Designing a minibinder against a Deinococcus NUDIX hydrolase

The target is a NUDIX hydrolase from Deinococcus, or possibly one domain of it. Its binding site combines an exposed strand with nearby loops and helical residues, presenting tyrosines among polar and charged side chains.

Target sequence: MASPASSREASAGAASSAAPTPGAGGVVLDAAGQVLLVRYRSGAWAFPKGHVEVGETFAQTAVREVHEETGVTATPLAPLPDTRYTNDRGEARVIHWFVMRAAPTDPVAAPTALEDTFAEGGFFPAEQAAGMLTYPEDQQLLRAALALTSGVNSR

Starting binder, 92 residues: MKEELTYEDEEKGVKVELVILGNVLGITIYTNDEEKAHELAKKLMEKFKELKGKKSEEEIKDELAEIVKEEVKKFPPSSEPLVKFVFRLGED

Predicted structure:
């Protein structure tokens, strides 16, 4: 019983008549090349991300959300490809991603300030992180992030 | 514990991929029929919500696979390039 009440949306993963709701997040690397992951209480391992707020650039959103969700301060290095999906409420999302560098932290300042929506989080060696990520699109993002930082390091 | 399914109907030109882990369901549908993709995803998500916490991930995968097989029969034929539709339960 489809409703023709609104316009069709052509983007992948979209079911609404409106443009997808934007978010932004970060693939955050520390000085050792370890990768910041969070685990939702539902069980999925992913990168930190959240909704764009009025007046923010996507890079600003990524910085803010990484810090709010994990306590990590990080600086964007380069954009990564967007990911898109429809959530279980029928909302189309587009997430703008950045590879980011974590500021130096002492052991006490590690990401112990996780938001309540996350069961755990932290920095993991890149190979381990690749196996932990739940969604194939996130695995592709990690590969892209490592390729960009490897190219920089090889200069 | 992660369970994965790939179902492909070459005659219809439809491909469906599922990832199941705990309370998470990821759905990817390759087709040119957006309405059918959303209808299938909705049925899969509703069934998953019914079964999670009551059956193993493997049992859930098998039941979702049967839904995929039956619903793909209702898809119109698609030709390349296919559109990728991604749906996620358990992620905002």
């Amino acid at each position: 019983m489809a409703s023709p009440a609104s316009s069709r949306e052509a983007s992948a993963g979209a079911a609404s008549s409106a443009a997808p709701t934007p978010g932004a997040g970060g693939v955050v690397l520390d000085a050792a090349g370890q990768v910041l992951l969070v685990r939702y209480r539902s069980g999925a391992w992913a990168f930190p991300k959240g909704h764009v707020e009025v007046g923010e650039t996507f890079a600003q959103t990524a910085v803010r959300e990484v810090h709010e969700e994990t306590g990590v301060t990080a600086t964007p290095l380069a954009p990564l490809p967007d990911t898109r999906y429809t959530n279980d409420r029928g909302e189309a999302r587009v997430i703008h991603w950045f590879v980011m560098r974590a500021a130096p932290t002492d052991p006490v300042a590690a990401p112990t300030a996780l938001e309540d929506t996350f069961a755990e989080g932290g920095f993991f060696p890149a190979e381990q992180a690749a196996g932990m990520l739940t969604y194939p699109e996130d695995q592709q993002l990690l590969r892209a992030a490592l390729a960009l930082t490897s190219g920089v390091n090889s200069r | 514990m992660k369970e994965e399914l790939t179902y492909e109907d070459e005659e219809k030109g439809v491909k469906v991929e599922l990832v199941i882990l705990g309370n998470v369901l990821g759905i990817t549908i390759y087709t040119n029929d957006e309405e059918k993709a959303h209808e299938l995803a909705k049925k899969l998500m509703e069934k998953f919500k019914e079964l999670k916490g009551k059956k193993s991930e493997e049992e859930i995968k098998d039941e979702l696979a049967e839904i995929v097989k039956e619903e793909v029969k209702k898809f119109p034929p698609s030709s390349e390039p296919l559109v990728k539709f991604v749906f996620r339960l358990g992620e905002d």

All structures and outcomes here come from computation, and none is an experimental measurement. Each variant is made from, and compared with, the best design so far.

1. Q: How does K84E, a charge reversal on the binder's fourth strand, compare with the starting design?
A: Predicted affinity is lower. Binder K84 rests against target E137 and forms a salt bridge with it, whereas the glutamate finds no lasting partner. Losing that attraction, and placing an acid near another acid, probably explains the drop. K84 stays.

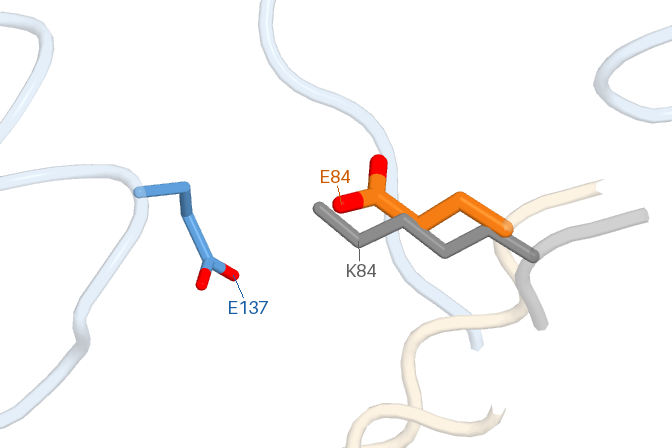
K84E is shown beside target E137, with the old side chain in gray, the new one in orange and the target in blue. These views use one predicted model apiece and draw its polar contacts as dashes; the text follows the consensus of the predictions, so the two can differ.

2. Q: What happens with L21Q, which puts an amide on the binder's second strand?
A: This variant scores above the starting design. The leucine only grazes target S42, G43 and T134, while glutamine settles against T134 and hydrogen-bonds to it. A polar side chain seems a better match for this threonine. L21Q is carried forward.

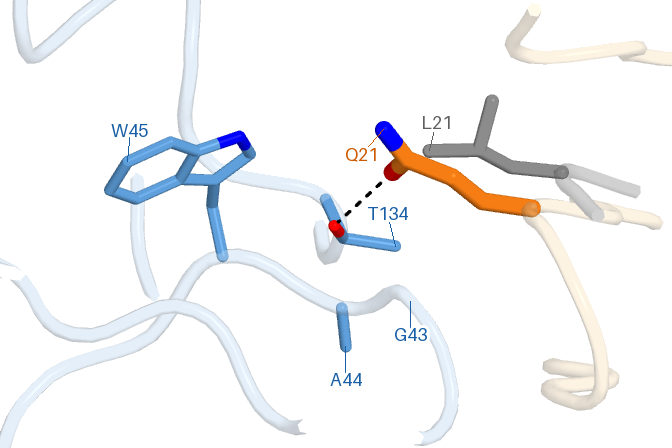
L21Q is shown with target G43, A44, W45 and T134.

3. Q: E91R reverses a charge in the binder's C-terminal loop. How does it fare?
A: Predicted affinity is about the same. The glutamate has a salt bridge to target K49 and a hydrogen bond to target Y135. Arginine exchanges these for salt bridges to target E137 and D138, still lying against target Y85 and Y135. Among other shifts, binder K84 loses its bridge to E137, so gains and losses may cancel. E91 is retained.

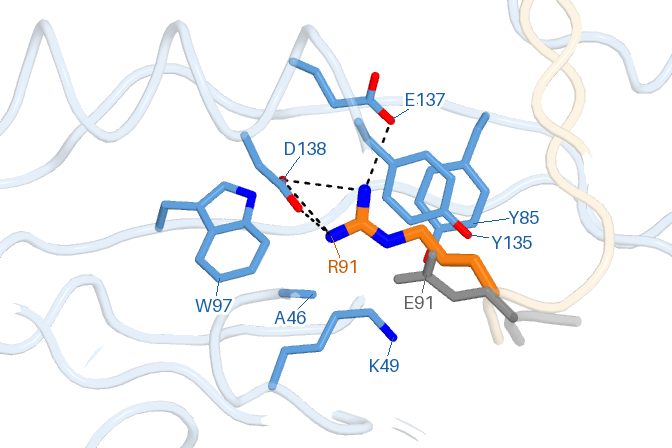
E91R appears among target residues including K49, Y85, Y135, E137 and D138.

4. Q: What follows from V24L, a larger hydrophobic side chain on the binder's third strand?
A: It scores below the best design so far. Valine touches target S42, A44 and Y135, and leucine keeps only A44 and Y135. Binder N23 also stops nestling against S42, as does binder E91 against Y135. The added bulk may nudge its neighbors out of place. The mutation is dropped.

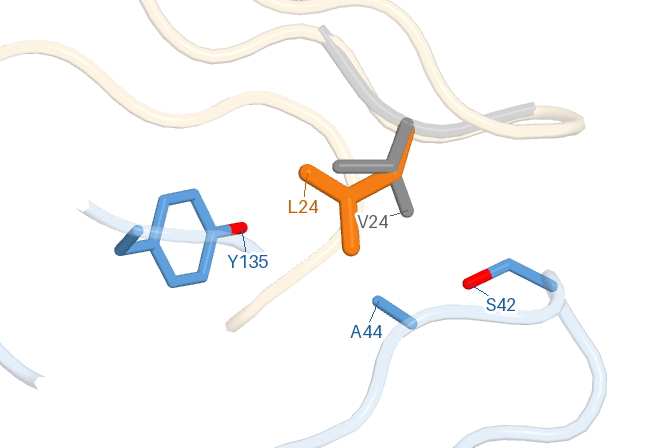
V24L is shown with target S42, A44 and Y135, the old binder laid onto the new pose.

5. Q: R88V places a short, branched residue on the binder's fourth strand. What is the result?
A: Predicted affinity is far lower. Like arginine, valine contacts target Y85 and Y135 and makes backbone hydrogen bonds with target T86 and D88. However, the salt bridge to target E137 disappears, along with that between binder E91 and target K49. A new hydrogen bond from binder D92 to target N87 apparently cannot compensate. R88 stays.

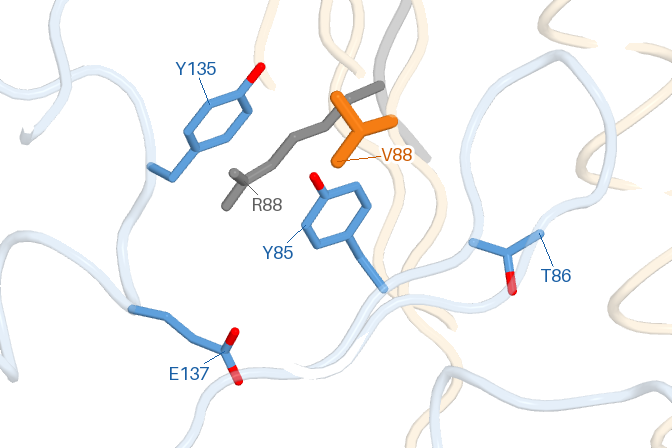
R88V is shown with target Y85, T86, Y135 and E137.

6. Q: How does R88M, with a long, flexible side chain at the same binder position, compare?
A: It scores far below the best design so far and is discarded. Methionine preserves the tyrosine contacts and backbone pairing, and the only interaction lost is the salt bridge to target E137. This suggests that arginine's charged tip supplies something that length alone cannot.

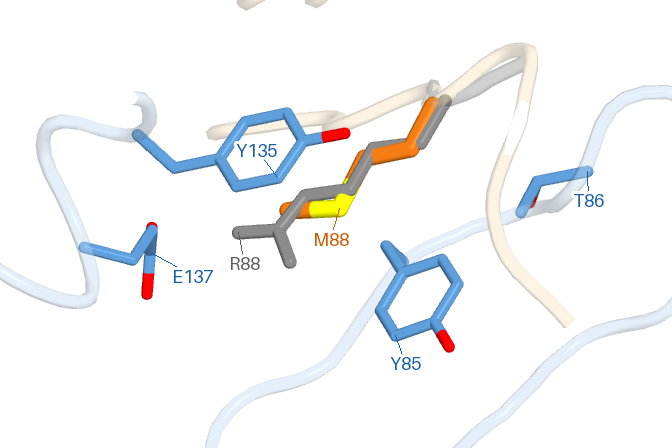
R88M is drawn alongside target Y85, T86, Y135 and E137.

7. Q: N23Q lengthens an amide side chain in a binder loop. What does that do?
A: Predicted affinity hardly moves. Either residue lies against target S42 and hydrogen-bonds to it through the backbone, an interaction that need not depend on side-chain length. Binder K84 gains contact with target E137 to no evident benefit. N23 is kept.

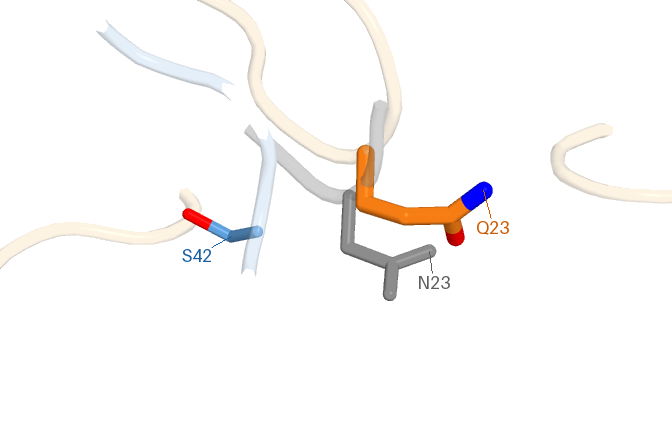
N23Q is shown next to target S42.

8. Q: Where does H38Y, on the binder's first helix, rank?
A: It scores level with the best design so far. Histidine only brushes target T86, whereas tyrosine hydrogen-bonds to it and reaches target A14. These additions may be too peripheral to matter, and the mutation is not adopted.

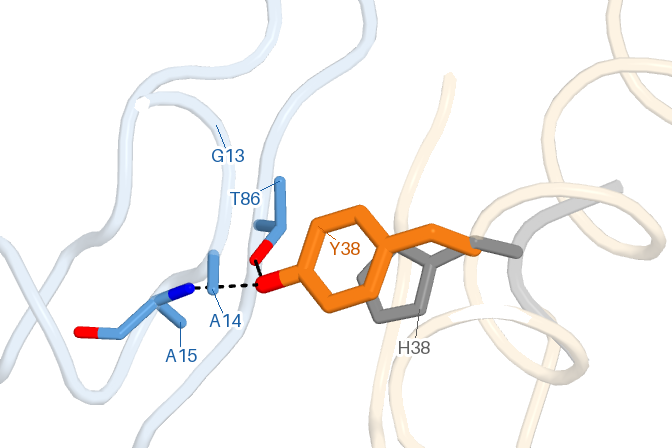
H38Y is shown with target G13, A14, A15 and T86.

9. Q: T28R adds a positive charge to the binder's third strand. How does the prediction respond?
A: Predicted affinity is essentially unchanged. Threonine scarcely reaches target E137, while arginine forms a salt bridge with it and lies against both it and target P136. Since binder K84 and R88 already pair with E137, another cation may have little to add. T28 remains.

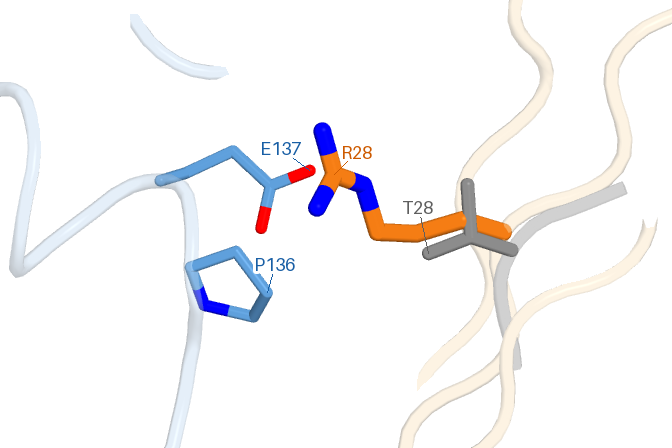
T28R appears beside target P136 and E137.

10. Q: What comes of G22N, which gives a side chain to a glycine in a binder loop?
A: The variant scores about the same. Glycine skims target S42, and asparagine makes only glancing contacts over a wider patch. Elsewhere, binder Q21, R88 and L89 gain polar interactions with target G131, D138 and Y135, respectively, while binder N23 and E91 lose hydrogen bonds to target S42 and Y135. The exchange looks roughly even, and G22 stays.

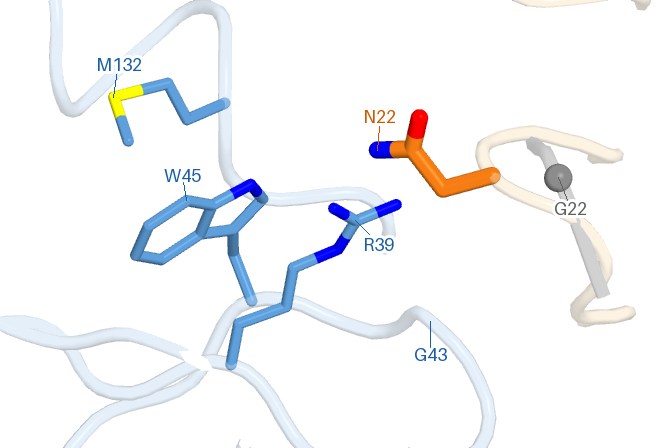
G22N is shown with target R39, G43, W45 and M132, the old binder superimposed on the new pose.

11. Q: How does K2I, near the binder's N-terminus, turn out?
A: There is no clear change in predicted affinity. Lysine hydrogen-bonds to the backbone of target L133, while isoleucine has only faint contact with target L133 and T134. That bond probably contributes little, perhaps because water can replace it. K2 is retained.

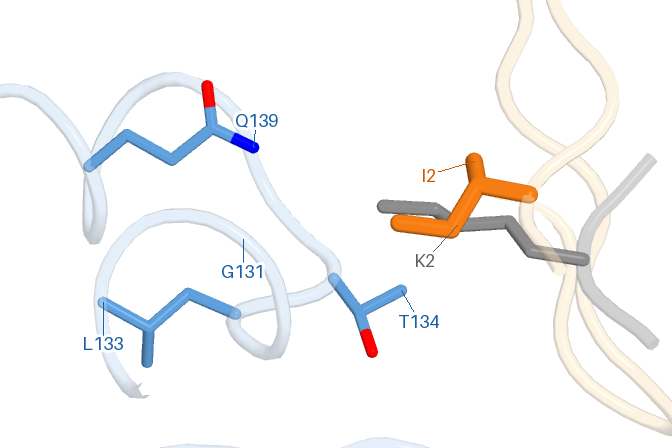
K2I is drawn with target G131, L133, T134 and Q139.

12. Q: D92S removes the side-chain charge from the binder's C-terminal residue. What is the effect?
A: It ties with the best design so far. Serine loses the salt bridge to target R89 but keeps the backbone hydrogen bonds to target Y85 and R93. The bridge therefore seems dispensable, though D92 stays in the design.

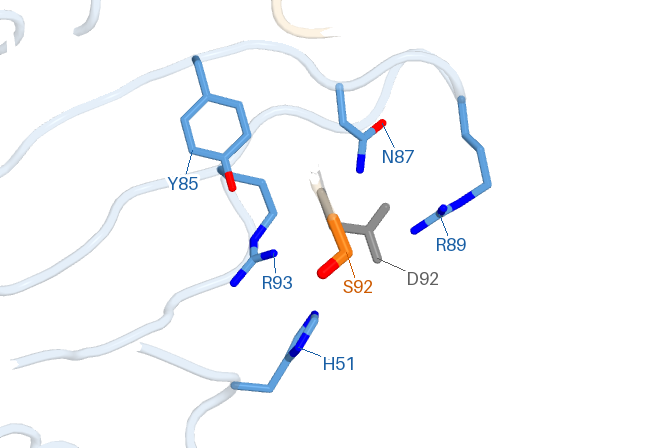
D92S is shown among target H51, Y85, N87, R89 and R93.

13. Q: What about R88F, which brings an aromatic ring to the binder's fourth strand?
A: Predicted affinity is much lower. Phenylalanine keeps the backbone pairing and the contacts with target Y85 and Y135, and also touches target M1. The salt bridge to target E137 is gone, as are hydrogen bonds from binder E91 and D92. That missing bridge is common to valine, methionine and phenylalanine, making it the likeliest cause. R88 is kept.

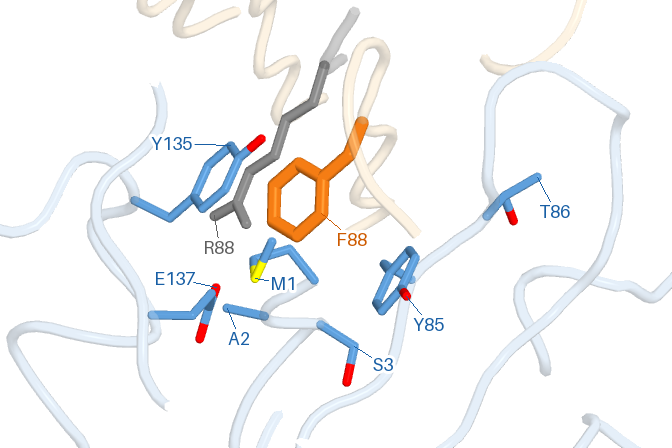
R88F appears with target residues including M1, Y85, T86, Y135 and E137.

14. Q: I20V trims a side chain on the binder's second strand. How does it score?
A: About the same as the best design so far. Neither residue has a persistent contact with the target, and both suit a strand, so the interface probably has little to respond to. The mutation is left out.

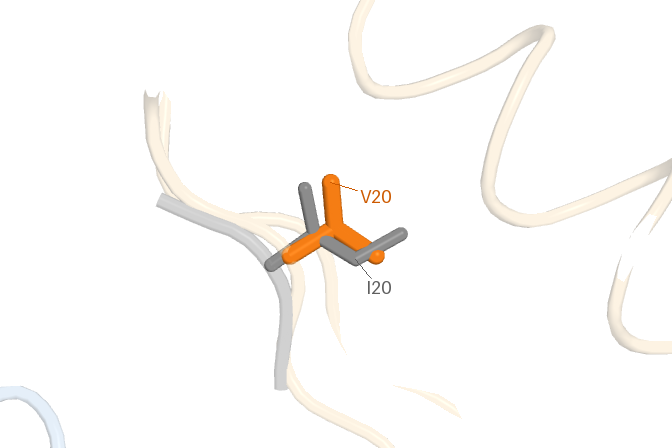
I20V is shown with the old binder laid onto the new pose and no target residue near enough to draw.

15. Q: What does K49R do on the binder's first helix?
A: Predicted affinity holds steady. Lysine just reaches target D88, whereas arginine hydrogen-bonds to its backbone. Binder G90 also gains a hydrogen bond to D88 and binder K84 leans on target E137, while binder N23 loses side contact with target S42. The contacts do not explain why there is no net gain. The binder keeps its lysine.

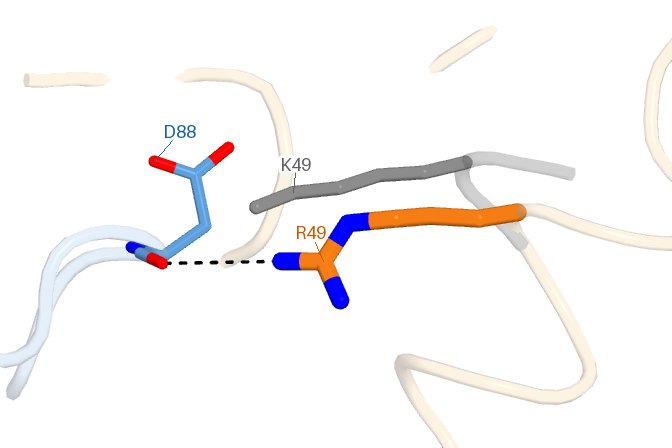
Binder mutation K49R is shown beside target D88.

16. Q: How does E91T, a small neutral residue in the binder's C-terminal loop, compare?
A: It scores on a par with the best design so far. Threonine gives up the salt bridge to target K49 and the packing against target Y85 and Y135, but meets target Y40 and still hydrogen-bonds to Y135. Together with E91R, this suggests that the position needs no particular charge. E91 stays.

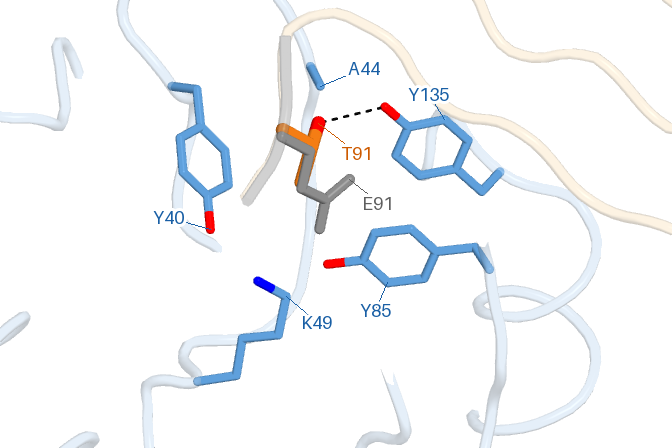
E91T is drawn with target Y40, A44, K49, Y85 and Y135.

17. Q: V24A puts a smaller side chain on the binder's third strand. What happens?
A: Predicted affinity is higher. Valine touches target S42, A44 and Y135, whereas alanine touches only A44, and binder E91 also loses its hold on Y135. Contacts alone do not explain the gain. With leucine scoring below valine and alanine above it, a reasonable inference is that space is tight here. V24A is carried forward alongside L21Q.

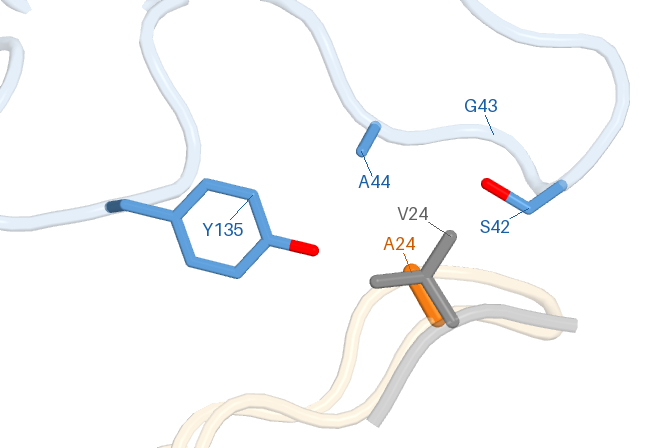
V24A is shown with target S42, G43, A44 and Y135.

18. Q: What is the outcome of H38L, a hydrophobic replacement on the binder's first helix?
A: The variant scores about even with the best design so far. Histidine's slight contact with target T86 vanishes, and binder E91 comes to rest against target Y85. As with tyrosine, the identity of binder residue 38 seems to matter little. H38 is retained.

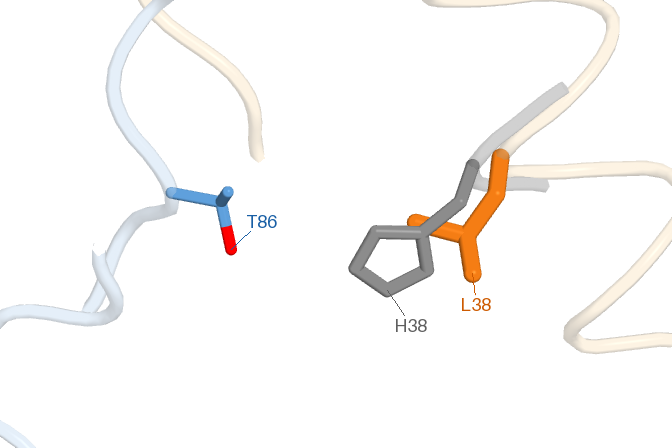
H38L appears next to target T86.

The best design overall carries L21Q and V24A. Its predicted affinity is far higher than that of the starting design, and its interface is modelled with confidence.

Final binder: MKEELTYEDEEKGVKVELVIQGNALGITIYTNDEEKAHELAKKLMEKFKELKGKKSEEEIKDELAEIVKEEVKKFPPSSEPLVKFVFRLGED

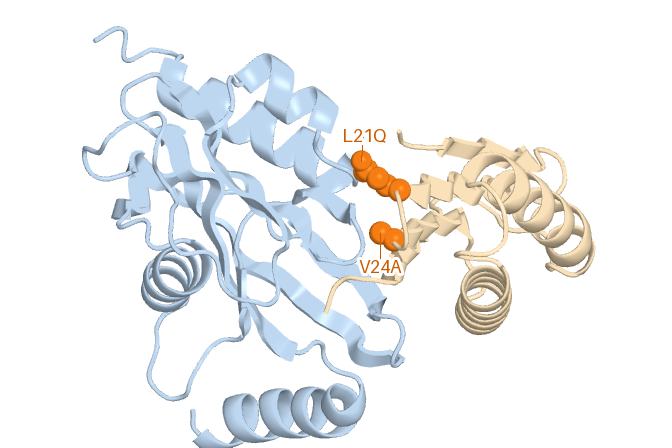
The whole final complex is shown with the target in pale blue, the binder in pale orange and the side chains changed by L21Q and V24A as orange spheres.

Against this target, the predictions favor a binder whose fourth strand pairs, through the backbone of V86 and R88, with target T86 and D88. Binder position 88 is best as arginine, which lies against target Y85 and Y135 while forming a salt bridge with target E137, and lysine at binder position 84 serves the same acid. Binder position 21 benefits from a glutamine that hydrogen-bonds to target T134, and position 24 from a small residue such as alanine facing target A44.

The predictions argue against hydrophobic replacements at binder position 88, an acid at 84 and extra bulk at 24. Binder positions 2, 20, 22, 23, 28, 38, 49, 91 and 92 tolerate the mutations tried, but extra hydrogen bonds or salt bridges there should not be expected to raise affinity on their own.